Q: Which surface of the target does the binder cover?

A: A largely hydrophobic helical face, with scattered polar groups, on a four helix bundle protein from an Omnitrophica bacterium. Structures and effects on binding are all computed, judged from a modelled interface rather than measured.

Q: The target sequence is MYTVFLNIALRSAFEVDSWINLIKDGKILNISSNSMLDAIKAENEQIIKMLIKLIHSQIHLKLNTQNLPLKT

The starting minibinder, our first template, is HSERRALYQFFLQLLVVFIARGLIRSGDEDEELVARFIRMYERIREKIEEGDDDALDDLFEFLEAIREAFPDQPSLQERLDILMELMEEFRRNQ

Folding the sequences together gives this model.
């Protein structure tokens, strides 16, 4: 389901960020294109923000249909 | 080996991020497609955790499924091509 995927994707995005930092700091994979890693990291950060926003939107819809109104 | 497992995890997680990009840009909420991606993700994750070297073949399958799902996103297709080339280089050095 879409919500399940959004949570998987958010965890994956945080792991990608951690992997990129380790690669750049330790040069473990000896990737010659630091500009490629920087581009992936920047895109990943934008995707994290979008995923957090989408997940919060799903949580708010669920609370709105089940519980007392919350100040949002 | 732990380094190989870490690399497979990186490939897997990056592919999931590419799916998220594809879904966000398309705005498509095809639940059948998403369910298929979740099943592929869980299967591959389990294989990687068990140290099954066949996981790399499944990662290539996953990449191709993403390519087929978002044919009208040329920037995503370019990133998939780059990742595929990196994964092929890894396979050749095995």
């Amino acid at each position: 389901m879409y919500t399940v995927f959004l949570n998987i994707a958010l965890r994956s995005a945080f792991e990608v960020d951690s992997w990129i930092n380790l690669i750049k700091d330790g040069k473990i994979l000896n990737i010659s294109s630091n500009s490629m890693l920087d581009a992936i990291k920047a895109e990943n950060e934008q995707i994290i923000k979008m995923l957090i926003k989408l997940i919060h939107s799903q949580i708010h819809l669920k609370l709105n249909t089940q519980n007392l109104p919350l100040k949002t | 080996h732990s380094e190989r497992r870490a690399l497979y995890q990186f490939f897997l997680q990056l592919l999931v991020v590419f799916i998220a990009r594809g879904l966000i840009r398309s705005g498509d909420e095809d639940e059948e497609l998403v369910a298929r991606f979740i099943r592929m993700y869980e299967r591959i994750r389990e294989k990687i955790e068990e140290g099954d070297d066949d996981a790399l073949d499944d990662l290539f399958e996953f990449l191709e499924a993403i390519r087929e799902a978002f044919p009208d996103q040329p920037s995503l297709q370019e990133r998939l091509d780059i990742l595929m080339e990196l994964m092929e280089e890894f396979r050749r050095n095995q």

What happens with F10→Y + I38→L + Y41→R?

A: Binder F10, in helix 1, touches target W19. In helix 2, I38 meets target V4, F5 and I8, and Y41 meets I8. Predicted binding is reduced, with no reliable placement of the binder. Adding a hydroxyl and a charge beside hydrophobic residues may be costly.

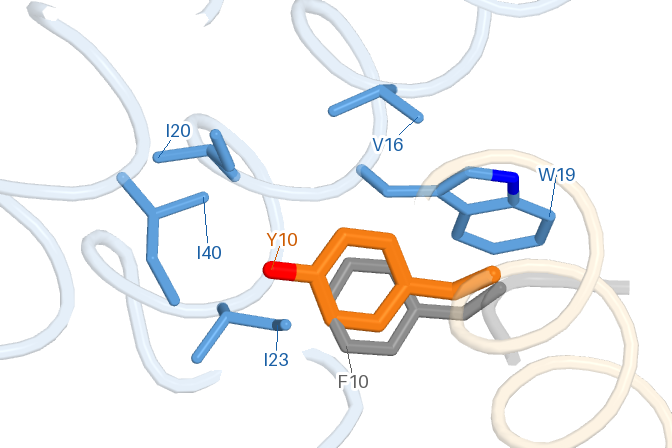
F10→Y near target V16, W19 and I23, with the old side chain gray, the new one orange and target residues blue. Throughout, dashed lines are the polar contacts of just the one model drawn; the text goes by what most predictions agree on, which may be fewer bonds.

Q: And L7→I + F10→N?

A: In helix 1, L7 rests against target L29 and F10 against target W19. The pair is predicted to be deleterious, and the binding mode becomes uncertain. A small, polar asparagine probably replaces the ring poorly, though L7→I may contribute.

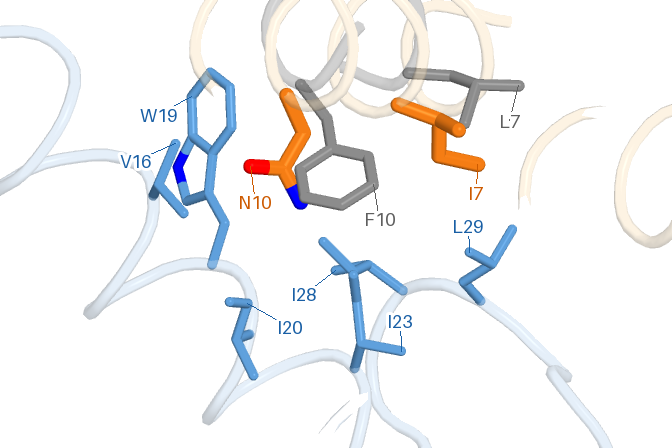
L7→I + F10→N near target W19, I23 and L29.

Q: What about F10→Y + R21→E?

A: Besides F10's contact with target W19, this involves helix 1's R21, which forms a salt bridge with target E43. Predicted binding is reduced, and no dependable complex emerges. Glutamate could repel E43, but the tyrosine is also suspect.

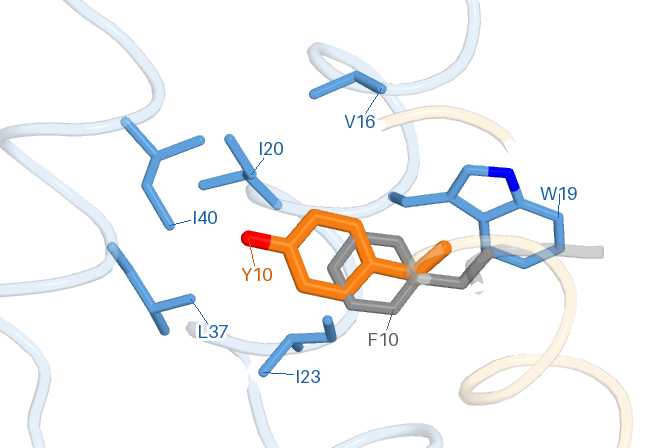
F10→Y among target V16, W19, I20 and L37.

Q: How does R21→K + I24→T + E29→Q fare?

A: R21 pairs with target E43, I24 in helix 1 touches target M50 and L54, and loop residue E29 lies against target Y2. Predicted binding is essentially unchanged, so the template stays. Lysine keeps the salt bridge, threonine keeps both neighbours, and glutamine adds a backbone hydrogen bond with Y2. Preserving those contacts probably explains the tolerance.

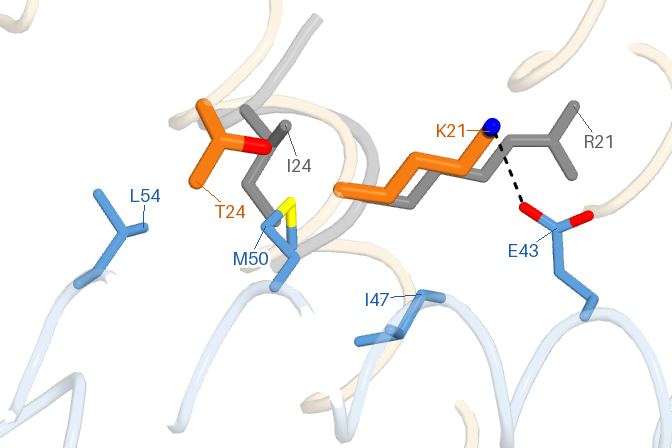
R21→K + I24→T with target E43, M50 and L54.

Q: What does F10→L + V34→I do?

A: F10 contacts target W19, while V34 in helix 2 covers target M1, Y2 and F5. This trial is predicted to be neutral and is not kept. Leucine nestles among target V16, W19, I20 and I23, while isoleucine holds Y2 and F5 but loses M1. Binder position 10 apparently needs no aromatic ring.

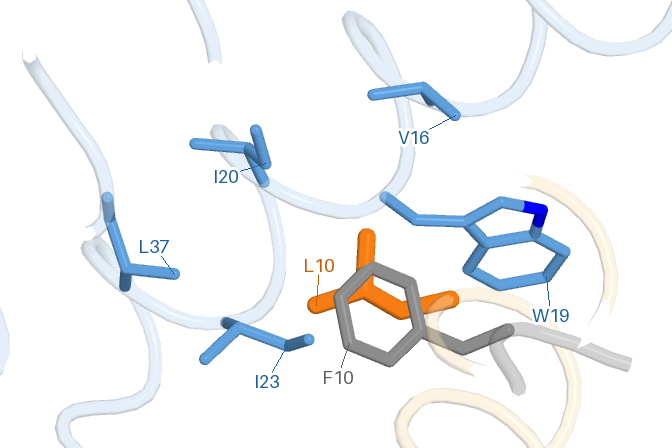
F10→L with target V16, W19, I20 and I23.

Q: And V34→R + R79→K?

A: V34 sits against target M1, Y2 and F5, and R79 in helix 4 forms a salt bridge with target E43. Predicted binding is reduced, leaving the binder's position unresolved. A long, charged arginine may not fit valine's hydrophobic site, and the shorter lysine might reach E43 less well.

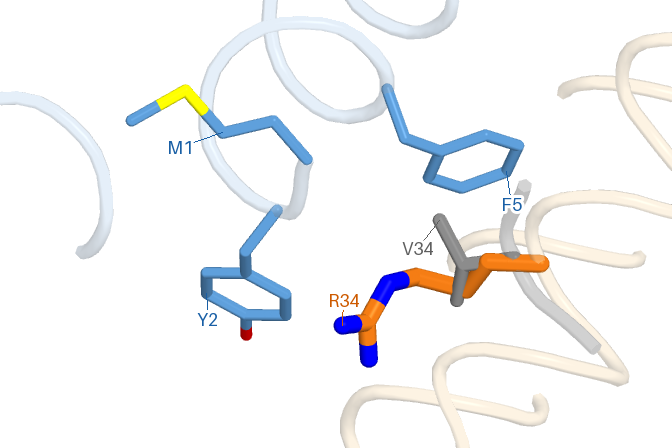
V34→R beside target M1, Y2 and F5.

Q: What comes of A6→G + L14→I + I19→Q?

A: All lie in helix 1: A6 touches target W19, L14 target V16 and I40, and I19 target F5. Predicted binding stays about level, and the template stands. Glycine only grazes W19, while isoleucine and glutamine retain their predecessors' partners. These sites seem to allow some variation.

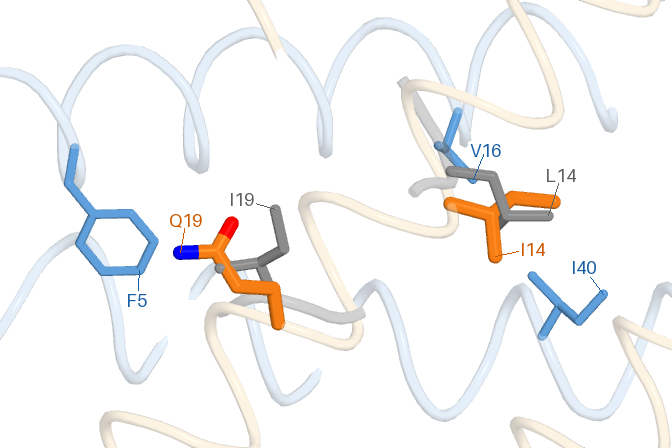
L14→I + I19→Q with target F5, V16 and I40.

Q: How about Q9→I + F10→W + Y41→F?

A: Q9 and F10 in helix 1 both meet target W19, and Y41 meets target I8. The set is predicted to be neutral and is left behind. Isoleucine largely leaves W19, tryptophan spreads across target W19, I23, L29 and I31, and phenylalanine retains I8. Binder Q13 moves a hydrogen bond from target S12 to W19. Position 10 seems to have room for a large hydrophobic ring.

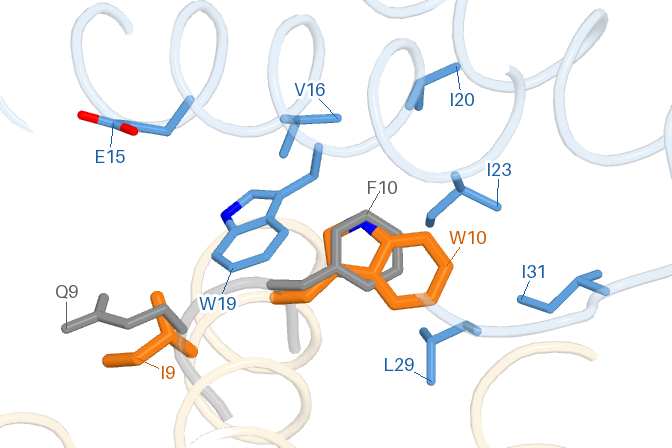
Q9→I + F10→W near target W19, I23, L29 and I31.

Q: What follows from A20→E + E31→M?

A: A20 in helix 1 lies against target F5, and E31 in helix 2 just brushes target M1. Predicted binding is sharply reduced, without a trustworthy arrangement of the chains. Glutamate plausibly pushes bulk and charge into a tight hydrophobic spot.

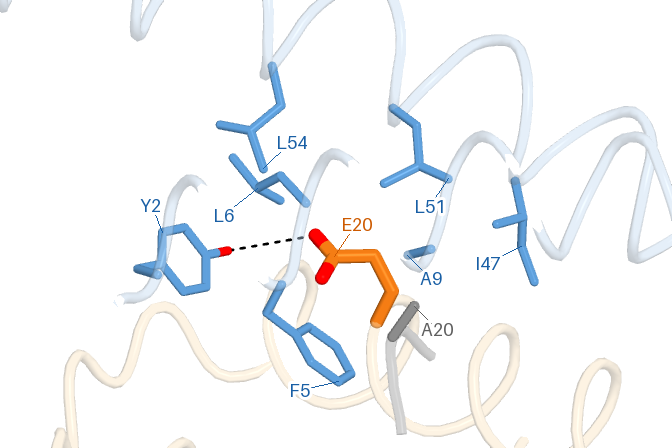
A20→E near target F5, A9, I47 and L51.

Q: And A20→Y + Y41→W?

A: A20 touches target F5, and Y41 touches target I8. These substitutions are predicted to be strongly deleterious, with the fit again unresolved. Both larger replacements for A20 accompany big losses, suggesting limited space, although neither comes alone.

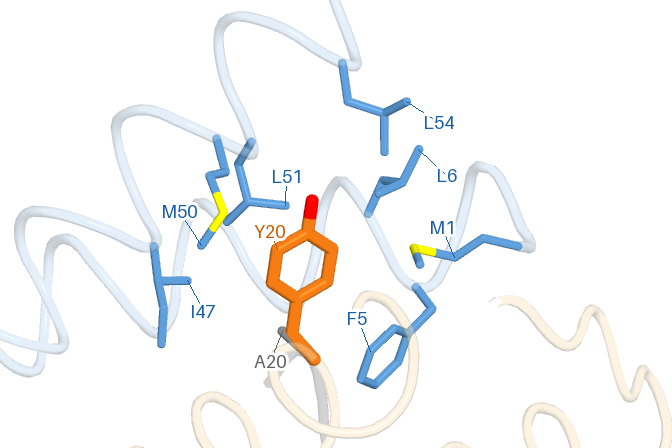
A20→Y near target F5, I47, M50 and L51.

Q: What is the effect of Q13→D + S75→R + E89→Q?

A: Q13 in helix 1 hydrogen bonds to target S12 and E15. S75 and E89 in helix 4 have no lasting target contact. Predicted binding is improved, and this becomes the template. Aspartate hydrogen bonds to target S12 and W19, despite the like charge of E15 nearby, and binder Y41 gains a hydrogen bond to target R11. R75 and Q89 stay off the interface. A short acceptor may suit this polar patch, but the substitutions share the credit.

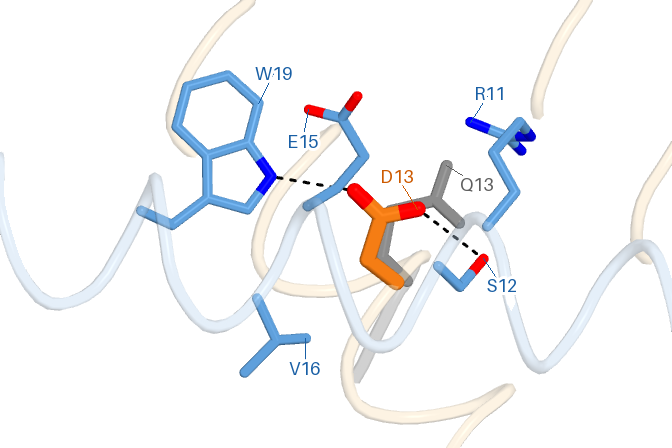
Q13→D with target R11, S12, E15 and W19.

Q: From there, what about D13→Y + R21→K + Y41→L?

A: D13 bonds to target S12 and W19, R21 pairs with target E43, and Y41 touches target I8 and bonds to R11. Predicted binding is reduced. The new tyrosine touches S12 and E15 without aspartate's hydrogen bonds, and leucine loses R11 and hardly reaches I8. Lysine keeps the salt bridge, so the other substitutions are likelier causes.

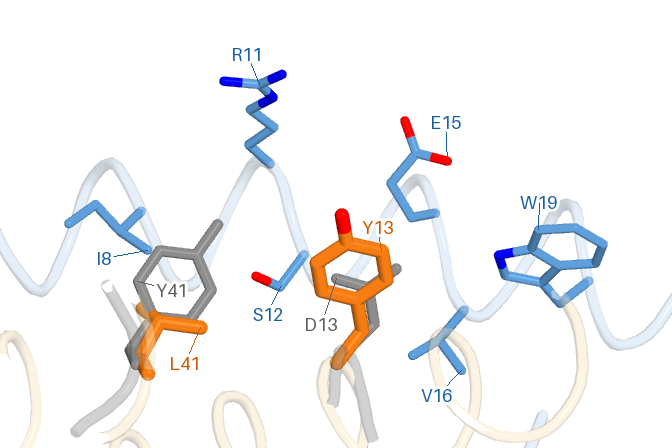
D13→Y + Y41→L near target I8, R11, S12 and W19.

Q: And D13→F + L86→V?

A: D13 has its hydrogen bonds to target S12 and W19, and L86 in helix 4 touches target I31. The combination is predicted to be deleterious. Phenylalanine lies against S12 and E15 but cannot make those bonds, and valine loses steady target contact. Either loss could matter.

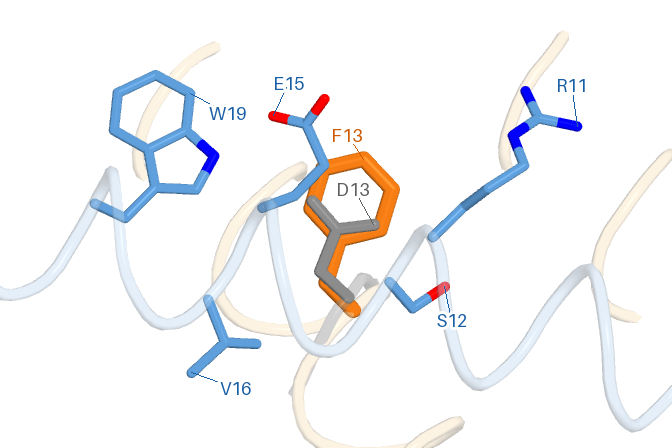
D13→F with target S12, E15 and W19.

Q: What happens with A6→I + E29→R?

A: A6 touches target W19, and E29 now only skims target Y2. Predicted binding is greatly improved, making this the template. Isoleucine spans target W19 and I28, while arginine lies along Y2 and hydrogen bonds to it. Binder L7 also gains target I23 and I28, and binder F10 gains target I20. Fuller hydrophobic burial and a firmer hold on Y2 may both help.

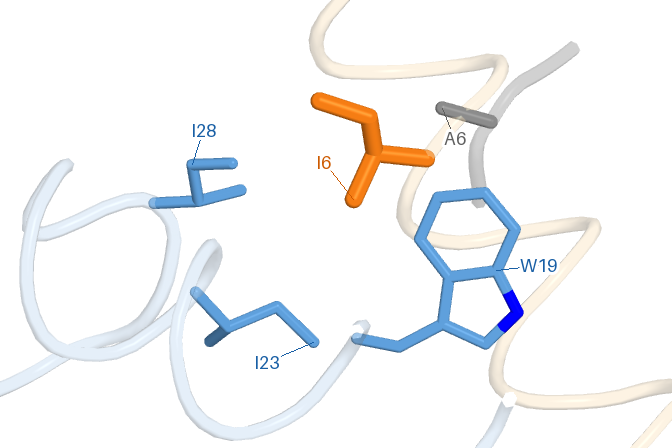
A6→I with target W19, I23 and I28.

Q: How does L7→R + V34→I + R45→W fare?

A: L7 contacts target I23, I28 and L29, V34 contacts target M1 and F5, and R45 in helix 2 has no stable target partner. Predicted binding is reduced. Arginine keeps only L29, and binder F10 loses target I20 and L37. Isoleucine adds target Y2, and tryptophan stays off the interface. Since V34→I appeared in a neutral trial, the charge at position 7 is the likelier cause.

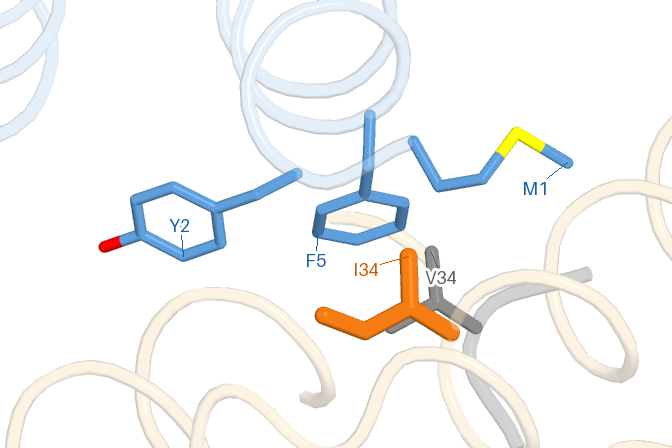
V34→I with target M1, Y2 and F5.

Q: And I38→V + R79→A + Q89→H?

A: I38 touches target V4, F5 and I8, R79 pairs with target E43, and Q89 has no steady partner. This trial is predicted to be strongly deleterious. Valine trades V4 for target M1, while alanine and histidine make no persistent contact. The lost salt bridge is a plausible cause, though valine's smaller size may add to it.

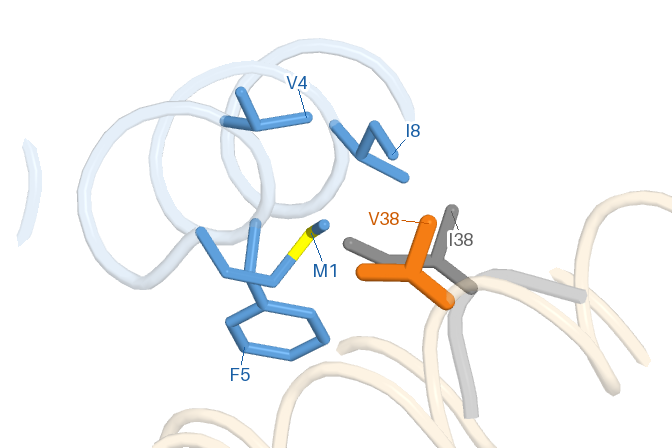
I38→V with target M1, V4, F5 and I8.

Q: Which design is best overall?

A: The template carrying A6→I + Q13→D + E29→R + S75→R + E89→Q. Its interface is confidently modelled, and predicted binding is greatly improved over the start.

Its sequence is HSERRILYQFFLDLLVVFIARGLIRSGDRDEELVARFIRMYERIREKIEEGDDDALDDLFEFLEAIREAFPDQPRLQERLDILMELMEQFRRNQ

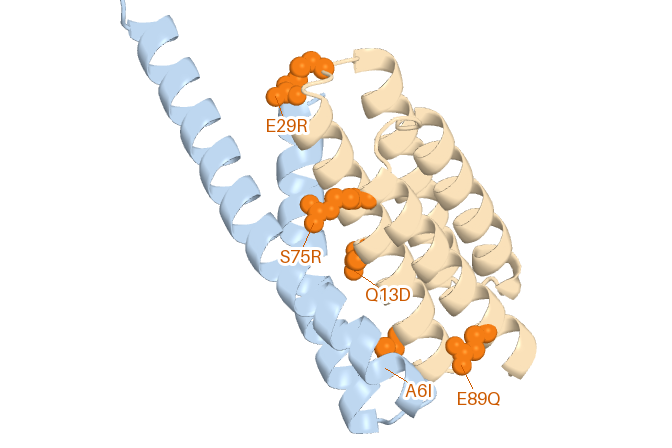
The whole final complex, with the target pale blue, the binder pale orange and side chains that differ from the start as orange spheres.

Q: So what does this target want from a binder?

A: With the caution that no substitution is isolated, the predictions favor hydrophobic side chains at binder positions 6, 7 and 10, over the target patch around W19, I23 and I28. Binder L14, V16, V17, V34 and I38 continue that cover toward target F5 and I8, with a small alanine at position 20.

For polar contacts, they favor aspartate at 13 for target S12 and W19, tyrosine at 41 for target I8 and R11, and arginine at 29 for target Y2. Target E43 is best met by a positive charge at 21 and arginine at 79.

They argue against charge at 7 or 34, asparagine or tyrosine at 10, aromatic rings at 13, bulk at 20, and removing either salt bridge to target E43.